# Reshaping a nanobody against a Salinibacter helix-turn-helix protein

The starting design was a 118-residue nanobody against a helix-turn-helix domain protein from Salinibacter ruber. Every structure and binding effect described here was predicted by computer, and none was measured.

Target sequence: MITGPLVPGLLTFLPSPTETMNTDITESSGNVFRDLGFDGGEAESLRVRARLMAPLERFLRKQGITQAEAADGLDTTQARISALMNGKIQAFSIDALINMLDRAGLEVDVNVRPKNT

Starting nanobody: QVQLQESGGGLVQAGGSLRLSCAASGTISGIFISGWYRQAPGKEREFVATILSAGITKYADSVKGRFTISRDNAKNTVYLQMNSLKPEDTAVYYCAVATLADLDKLYWGQGTQVTVSS

This is the structural model for those sequences.
């Protein structure tokens, strides 16, 4: 049983009918924004921001501190921490995320490669 | 894990309207994108509409001006308002989301049938 990849215009397999009431899960094409209707540089920018936000959100969740304490620690506002924890990717620039990661003591590595084979 | 439940499908006359709902539950923190796809019998599943958690939306050309995606953050529910329905809109409609917990996965509901009679 296989669920299909989410390439625009290339719909593949639904899960086997042997399931009853489960939420189905598929592997992304490598960019869920492209899978869900964004294109070009916009989709790539959103993907990069998501990849920066995810480890920062996980780091803060593991600290066991309040959003107010996180805001103080990262020299930002509680509203910004709330937006981060709620996945508001469009509200953050890449620069802002890099600065927040640095203040959290997290190092960013960047790799660039050709898109095709 | 994230659980999704679609509702609001049914039979409607051409020119009519329906509103689909997709309620998210479970580990819903960090859902950053939600969307709707549809699949007609014998056809590939196709993109319909998407909404970012910040409110930015995208639509397939075939539904622009007729369908509106929206989100109620308090209820963790995404809606698809479908107006001026056509027989070509007949399909099973699926809700999909992605979360910060796993950027390489999409989570899908079980689908809700929409049938538009001429």
């Amino acid at each position: 049983m296989i669920t299909g990849p989410l390439v625009p215009g290339l719909l593949t397999f639904l899960p086997s009918p042997t399931e009853t009431m489960n939420t189905d899960i598929t592997e992304s094409s490598g960019n869920v924004f492209r899978d869900l209707g964004f294109d070009g540089g916009e989709a790539e920018s959103l993907r990069v921001r998501a990849r920066l936000m995810a480890p920062l959100e996980r780091f803060l969740r593991k600290q066991g501190i309040t959003q107010a304490e996180a805001a103080d620690g990262l020299d930002t506002t509680q509203a910004r921490i709330s937006a981060l924890m709620n996945g508001k990717i469009q509200a953050f620039s890449i620069d802002a995320l890099i600065n927040m990661l640095d203040r959290a003591g997290l190092e960013v590595d960047v790799n660039v490669r050709p898109k095709n084979t | 894990q994230v659980q999704l439940q679609e509702s609001g499908g049914g039979l409607v006359q051409a020119g009519g309207s329906l509103r689909l709902s997709c309620a998210a539950s479970g580990t819903i923190s960090g859902i950053f994108i939600s969307g709707w796809y549809r699949q007609a019998p014998g056809k590939e599943r196709e993109f319909v509409a998407t909404i970012l958690s910040a409110g930015i939306t995208k639509y397939a050309d075939s539904v622009k001006g007729r369908f509106t995606i929206s989100r109620d953050n308090a209820k963790n529910t995404v809606y698809l308002q479908m107006n001026s329905l056509k027989p070509e809109d007949t399909a099973v409609y699926y809700c999909a989301v992605a979360t910060l917990a796993d950027l390489d996965k999409l989570y899908w509901g079980q689908g809700t049938q929409v049938t538009v009679s001429s």

Residues are numbered sequentially along each chain, without an antibody numbering scheme.

The nanobody's CDR1, CDR2 and framework gathered around the target's Val32, Phe33, Leu36 and Phe38. CDR3 lay against the helix bearing target Ala50 to Glu57 and ran alongside target Thr23 to Ser28. Each candidate was made from, and compared with, the baseline, meaning the best design so far. Swapped residues always belong to the binder.

## 1. Positions 58 and 105

Tyrosine went in place of both Lys58 and Lys105. Lys58 had touched target Phe38 and paired with Glu42, while Lys105 had touched target Ile25 and paired with Glu27. The swaps weakened predicted binding.

Tyr58 rested on target Gly37, and Tyr105 on Ile25 and Glu27. Neutral rings cannot form salt bridges, which probably explains the loss, though neither swap can be blamed individually.

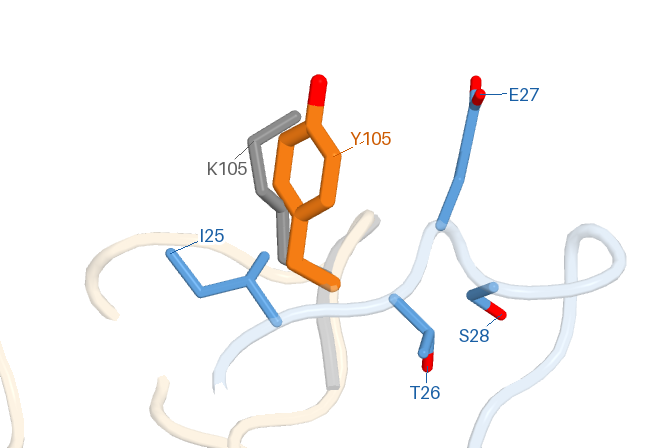
Tyrosine in place of Lys105 beside target Ile25 to Ser28, with the old side chain gray, the new one orange and the target blue. Dashes in these pictures mark polar contacts in a single prediction; a bond that most other predictions lack is treated as absent in the text.

## 2. Position 103

Proline went in place of Leu103, a CDR3 residue lying against target Ala50, Arg51 and Ala54. This yielded a much tighter predicted binder, which became the baseline.

Pro103 kept the same partners, and binder Phe32 gained contact with target Ala50, although Lys105 lost its salt bridge. Proline restricts the backbone, so its compact ring may have held CDR3 in a shape suited to the helix.

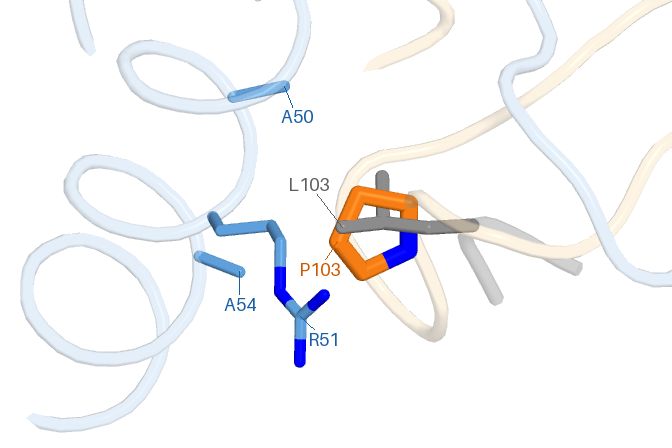
Proline in place of Leu103, with target Ala50, Arg51 and Ala54.

## 3. Positions 28 and 34

Threonine went in place of both Ile28 and Ser34, CDR1 residues with no steady target contact. The pair was classed as enhancing predicted affinity and was carried forward.

The backbone of Thr28 now hydrogen-bonded to target Arg61, which binder Ser29 released, and the backbone of binder Gly30 bonded to target Glu57. Thr34 still made no steady contact. CDR1 seems to have settled better against the helix, through either swap or both.

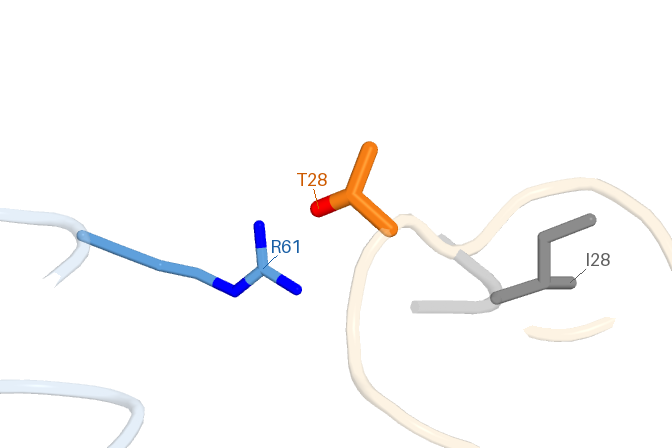
Threonine in place of Ile28 near target Arg61, with the old binder laid onto the new pose.

## 4. Position 50

Valine went in place of Thr50, which touched target Leu36 and hydrogen-bonded to its backbone. Predicted binding weakened.

Val50 touched target Leu36 and Phe38 but made no hydrogen bond. Valine has nearly threonine's shape without the hydroxyl, so that polar group was probably worth more than the added nonpolar contact.

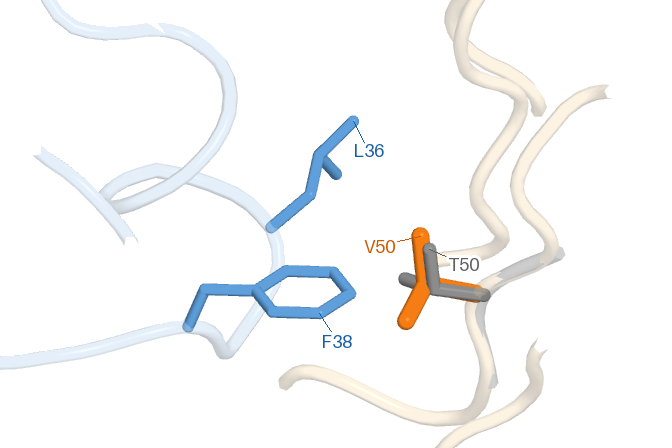
Valine in place of Thr50 near target Leu36 and Phe38, with the old binder laid onto the new pose.

## 5. Position 30

Aspartate went in place of Gly30, whose backbone bonded to target Glu57. The result was a looser binder in the model.

Asp30 put a negative charge beside Glu57, and binder Thr28 and Ser29 lost their hydrogen bonds to the helix. Charge repulsion and the loss of glycine's flexibility may both have unsettled the loop.

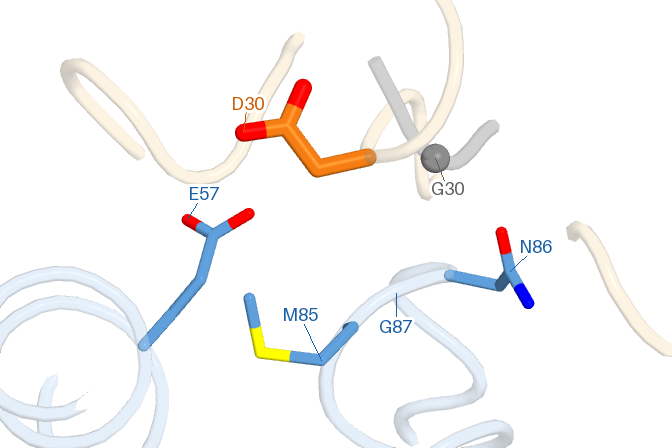
Aspartate in place of Gly30, with target Glu57 and Met85 to Gly87.

## 6. Position 32

Leucine went in place of Phe32, which nestled among target Val32, Phe33, Ala50, Gly87 and Ile89. This mutant had reduced computed affinity.

Leu32 reached only Phe33 and Gly87, and the CDR1 hydrogen bonds to target Glu57 disappeared. The pocket apparently needed the broad ring to fill it.

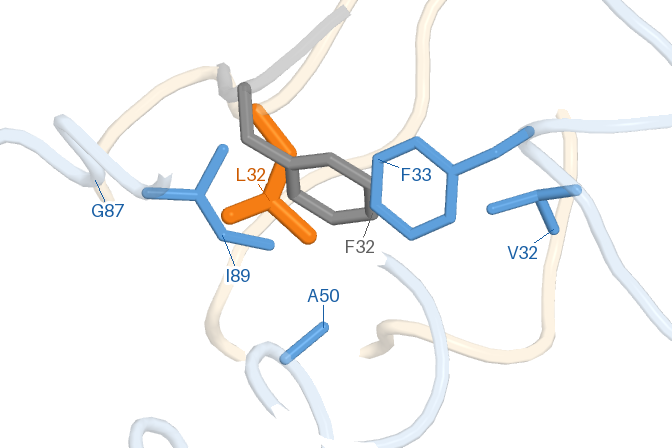
Leucine in place of Phe32, with target Val32, Phe33, Ala50, Gly87 and Ile89.

## 7. Positions 30 and 98

Serine went in place of Gly30, the partner of target Glu57, and valine in place of Ala98, which touched target Val32. Together they greatly weakened predicted binding.

Ser30 turned to target Met85 and Asn86 instead. Val98 still touched target Val32, but binder Phe32 no longer did. Added bulk at either small position could have displaced its neighbors.

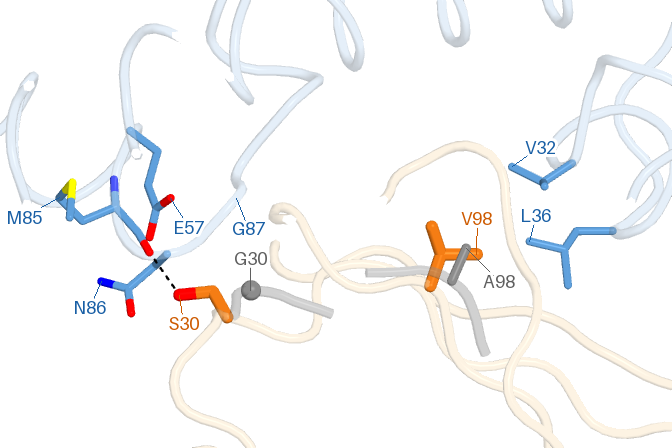
Serine in place of Gly30 and valine in place of Ala98, with target Val32, Leu36, Glu57 and Met85 to Gly87.

## 8. Position 100

Glutamate went in place of Leu100, which lay on target Met53, Ala54 and Glu57. This produced a looser predicted binder.

Glu100 hydrogen-bonded to the backbone of target Gly87, but left Ala54 and sat close to Glu57, which lost its bonds to CDR1. As in candidate 5, an acid seemed a poor neighbor for this glutamate.

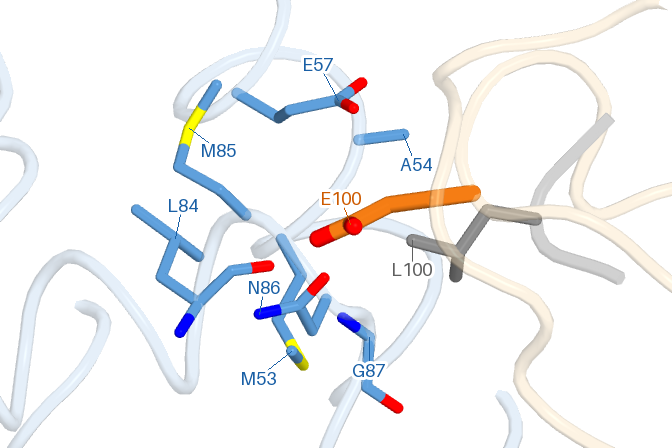
Glutamate in place of Leu100, with target Met53, Ala54, Glu57 and Leu84 to Gly87.

## 9. Positions 35 and 101

Leucine went in place of Gly35, which only grazed target Leu36, and glutamine in place of Ala101, which was marginally near target Glu57 and Arg58. Predicted affinity fell sharply.

Leu35 pressed on target Val32 and Leu36, while Gln101 remained peripheral. The pose shifted, and binder Tyr37 lost its hydrogen bond to the backbone of target Asp35. Crowding at position 35 was a plausible cause, though it was not tested alone.

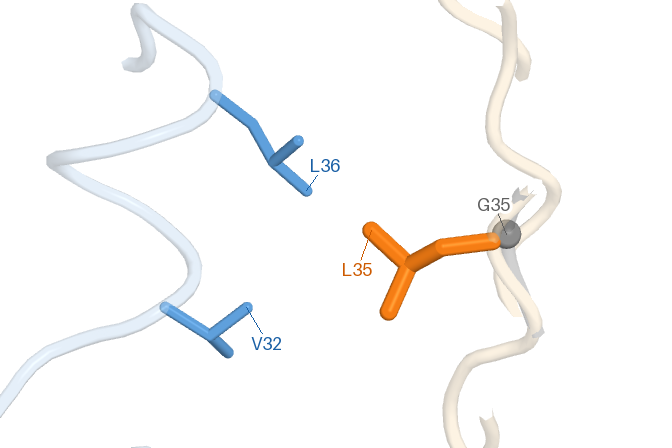
Leucine in place of Gly35 near target Val32 and Leu36, with the old binder laid onto the new pose.

## 10. Positions 35 and 53

Arginine went in place of Gly35, at the edge of target Leu36, and glycine in place of Ser53, which touched target Lys88. Predicted binding was far weaker.

The model could not place this binder reliably, leaving no contacts to interpret. A bulky charge beside a nonpolar patch may have been costly, as may a more flexible CDR2.

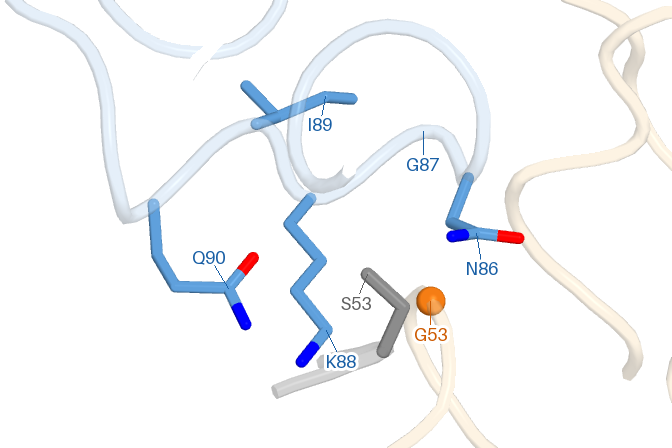
Glycine in place of Ser53, with target Asn86 to Gln90.

## 11. Position 105

Methionine went in place of Lys105, which in this baseline just brushed target Val32. The swap yielded a looser binder in the prediction.

Met105 touched target Thr26, while binder Pro103 lost contact with target Arg51 and Gln110 with Met21. These small changes do not clearly explain the result.

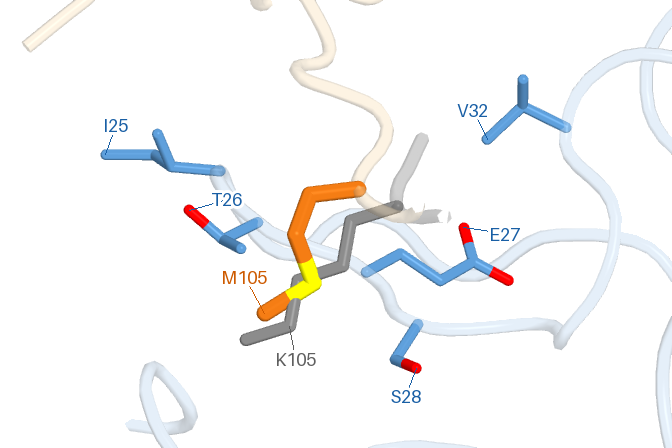
Methionine in place of Lys105, with target Ile25 to Ser28 and Val32.

## 12. Position 52

Isoleucine went in place of Leu52, which touched target Phe33, Phe38, Leu46 and Gln90. The change was classed as reducing predicted affinity.

Ile52 kept the nonpolar partners but lost Gln90. Isoleucine branches closer to the backbone than leucine, so it may have fitted less well despite its equal size.

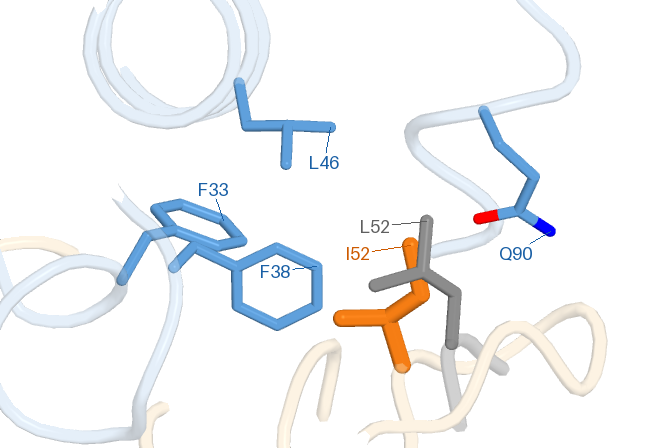
Isoleucine in place of Leu52, with target Phe33, Phe38, Leu46 and Gln90.

## 13. Positions 28 and 106

Serine went in place of Thr28, whose backbone bonded to target Arg61, and valine in place of Leu106, which covered target Val32, Asp35 and Leu36. The pair weakened modelled binding substantially.

Ser28 preserved the bond. Val106 made a backbone hydrogen bond with target Thr26 and kept Val32, but fell short of Asp35 and Leu36. Binder Ala98 and Pro103 also lost contacts. The shorter side chain at 106 was the likelier cause, although it was not isolated.

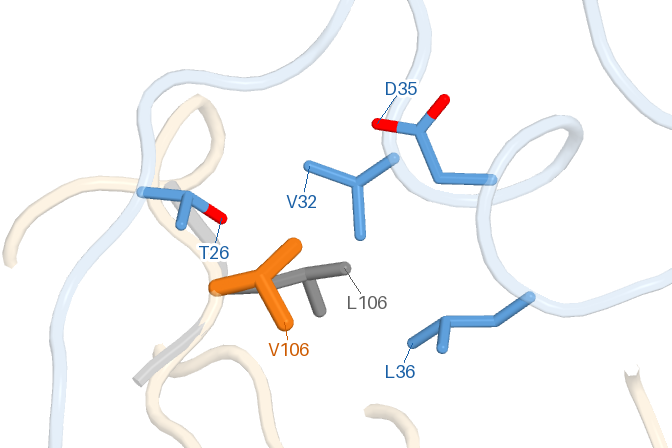
Valine in place of Leu106, with target Thr26, Val32, Asp35 and Leu36.

## 14. Positions 103 and 104

Leucine returned in place of Pro103, which sat on target Ala50, Arg51 and Ala54, and asparagine went in place of Asp104, the salt-bridge partner of Arg51. This gave a much looser predicted binder.

Leu103 touched the same residues. Asn104 made a backbone hydrogen bond with target Ser28 but no salt bridge, and CDR1 let go of target Glu57. Candidate 2 suggests that removing proline mattered, and the lost charge may have added to the cost.

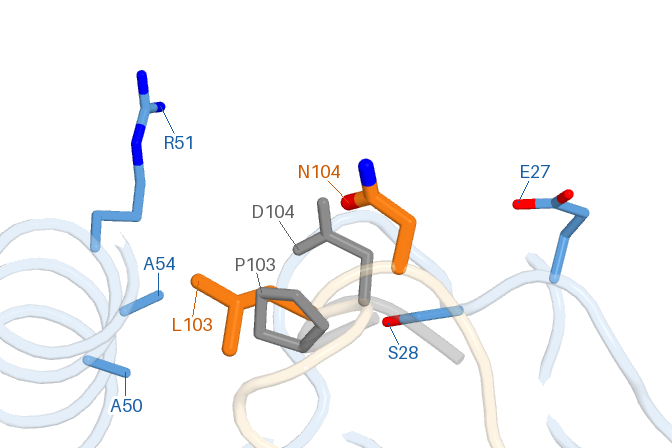
Leucine in place of Pro103 and asparagine in place of Asp104 near target Glu27, Ser28, Ala50, Arg51 and Ala54, with the old binder laid onto the new pose.

## 15. Positions 35 and 50

Tryptophan went in place of Gly35, which skimmed target Leu36, and methionine in place of Thr50, which bonded to that residue's backbone. Computed affinity was greatly reduced.

Trp35 touched target Val32 and Leu36, while Met50 touched Leu36 and Phe38 without the hydrogen bond. The pose moved, as in candidate 9, again suggesting too little room at position 35, though the missing hydroxyl probably contributed.

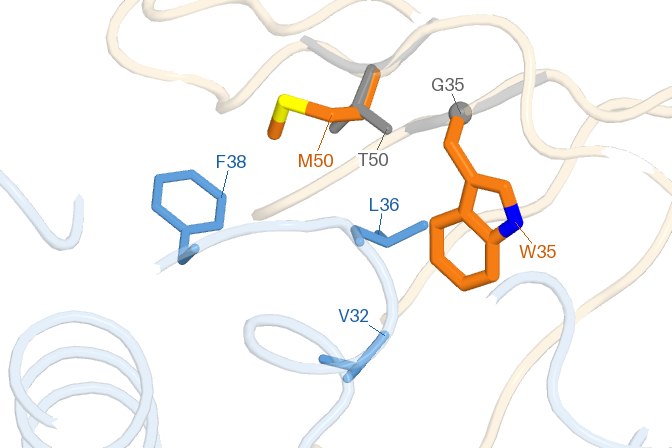
Tryptophan in place of Gly35 and methionine in place of Thr50 near target Val32, Leu36 and Phe38, with the old binder laid onto the new pose.

## 16. Positions 98 and 103

Methionine went in place of Ala98, next to target Val32, and phenylalanine in place of Pro103, against target Ala50, Arg51 and Ala54. Predicted binding weakened severely.

No trustworthy pose emerged. Both swaps enlarged residues facing the target, so crowding was possible, but no contacts were available to confirm it.

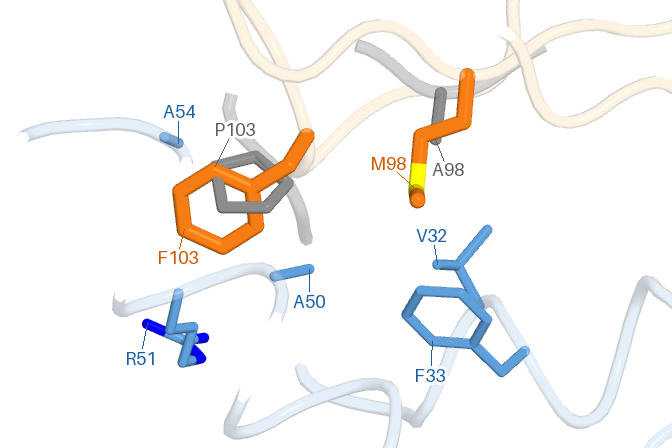
Methionine in place of Ala98 and phenylalanine in place of Pro103, with target Val32, Phe33, Ala50, Arg51 and Ala54.

## 17. Position 56

Threonine went in place of Ile56, a CDR2 residue resting on target Gln90. This yielded a tighter predicted binder, which became the baseline.

Thr56 hydrogen-bonded to Gln90 and touched target Phe38, which binder Ile33 no longer did. Threonine's hydroxyl and methyl probably suited this border between polar and nonpolar surface.

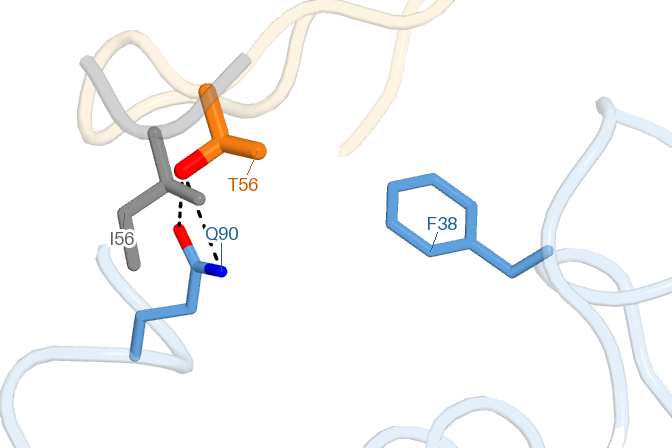
Threonine in place of Ile56, with target Phe38 and Gln90.

## 18. Position 52

Serine went in place of Leu52, which now touched target Phe33, Phe38 and Gln90. Predicted affinity decreased.

Ser52 hydrogen-bonded to Gln90 but left both aromatic rings, and the bond apparently could not repay that loss. Together with candidate 12, this suggested that the site favored both leucine's bulk and its shape.

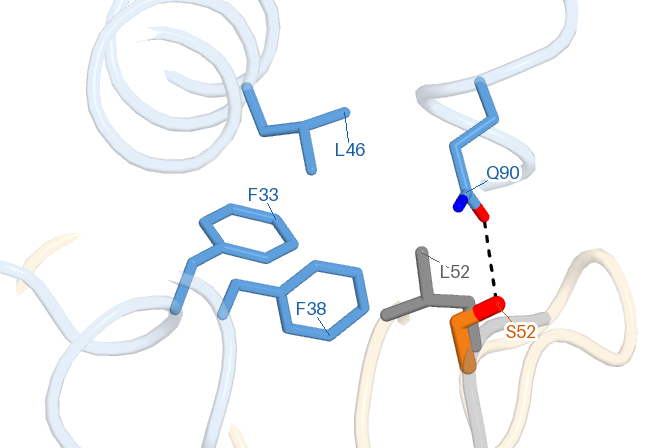
Serine in place of Leu52, with target Phe33, Phe38, Leu46 and Gln90.

## 19. Position 103

Phenylalanine alone went in place of Pro103, which lay on target Ala50, Arg51 and Ala54. It greatly weakened predicted binding.

Phe103 retained only Arg51. Binder Phe32 left target Ala50, and Thr28 and Gly30 lost their bonds to the helix. The large ring probably fitted poorly and, like leucine, lacked proline's backbone restraint. This swap could therefore account for much of the loss in candidate 16.

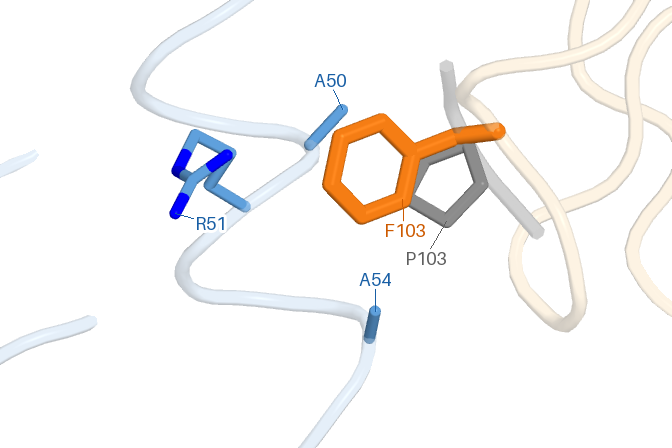
Phenylalanine in place of Pro103, with target Ala50, Arg51 and Ala54.

## The final design

Candidate 17 was the best overall, carrying Thr28, Thr34, Thr56 and Pro103. Its interface was modelled with confidence, and it was predicted to bind far better than the starting design.

Final nanobody: QVQLQESGGGLVQAGGSLRLSCAASGTTSGIFITGWYRQAPGKEREFVATILSAGTTKYADSVKGRFTISRDNAKNTVYLQMNSLKPEDTAVYYCAVATLADPDKLYWGQGTQVTVSS

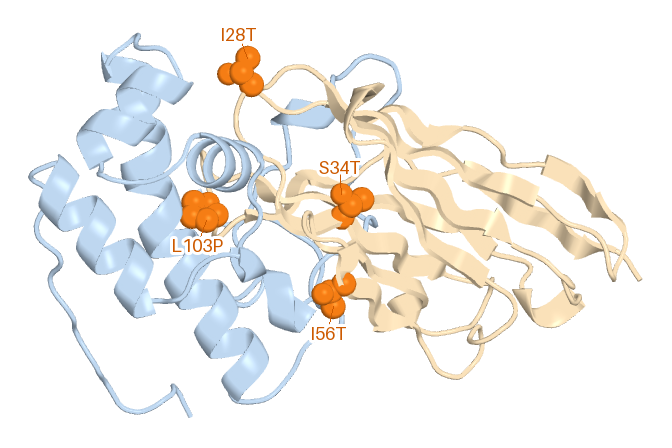
The final complex, with the target pale blue, the binder pale orange and the side chains that differ from the start as orange spheres.

## What this target wants

The predictions favored close nonpolar packing around target Val32, Phe33, Leu36 and Phe38. Binder position 32 did best with an aromatic ring and position 52 with leucine. Leucine at 106 and small residues at 35 and 98 also looked preferable, although that evidence came only from paired swaps.

Along the target's Ala50 to Arg61 helix, the predictions favored proline at binder position 103, leucine at 100 and glycine at 30, with CDR1 placed to hydrogen-bond to Glu57 and Arg61. Threonines at 28 and 34 helped as a pair.

The favored polar groups mostly had specific partners: binder Thr50 with the backbone of target Leu36, and Thr56 with target Gln90. Binder Lys58 and Asp104 formed salt bridges with target Glu42 and Arg51, though neither was tested alone. Lysine was also preferred at 105, for unclear reasons.

The predictions argued against acids near target Glu57, bulky side chains at binder positions 35 and 103, and giving up central packing for a new hydrogen bond.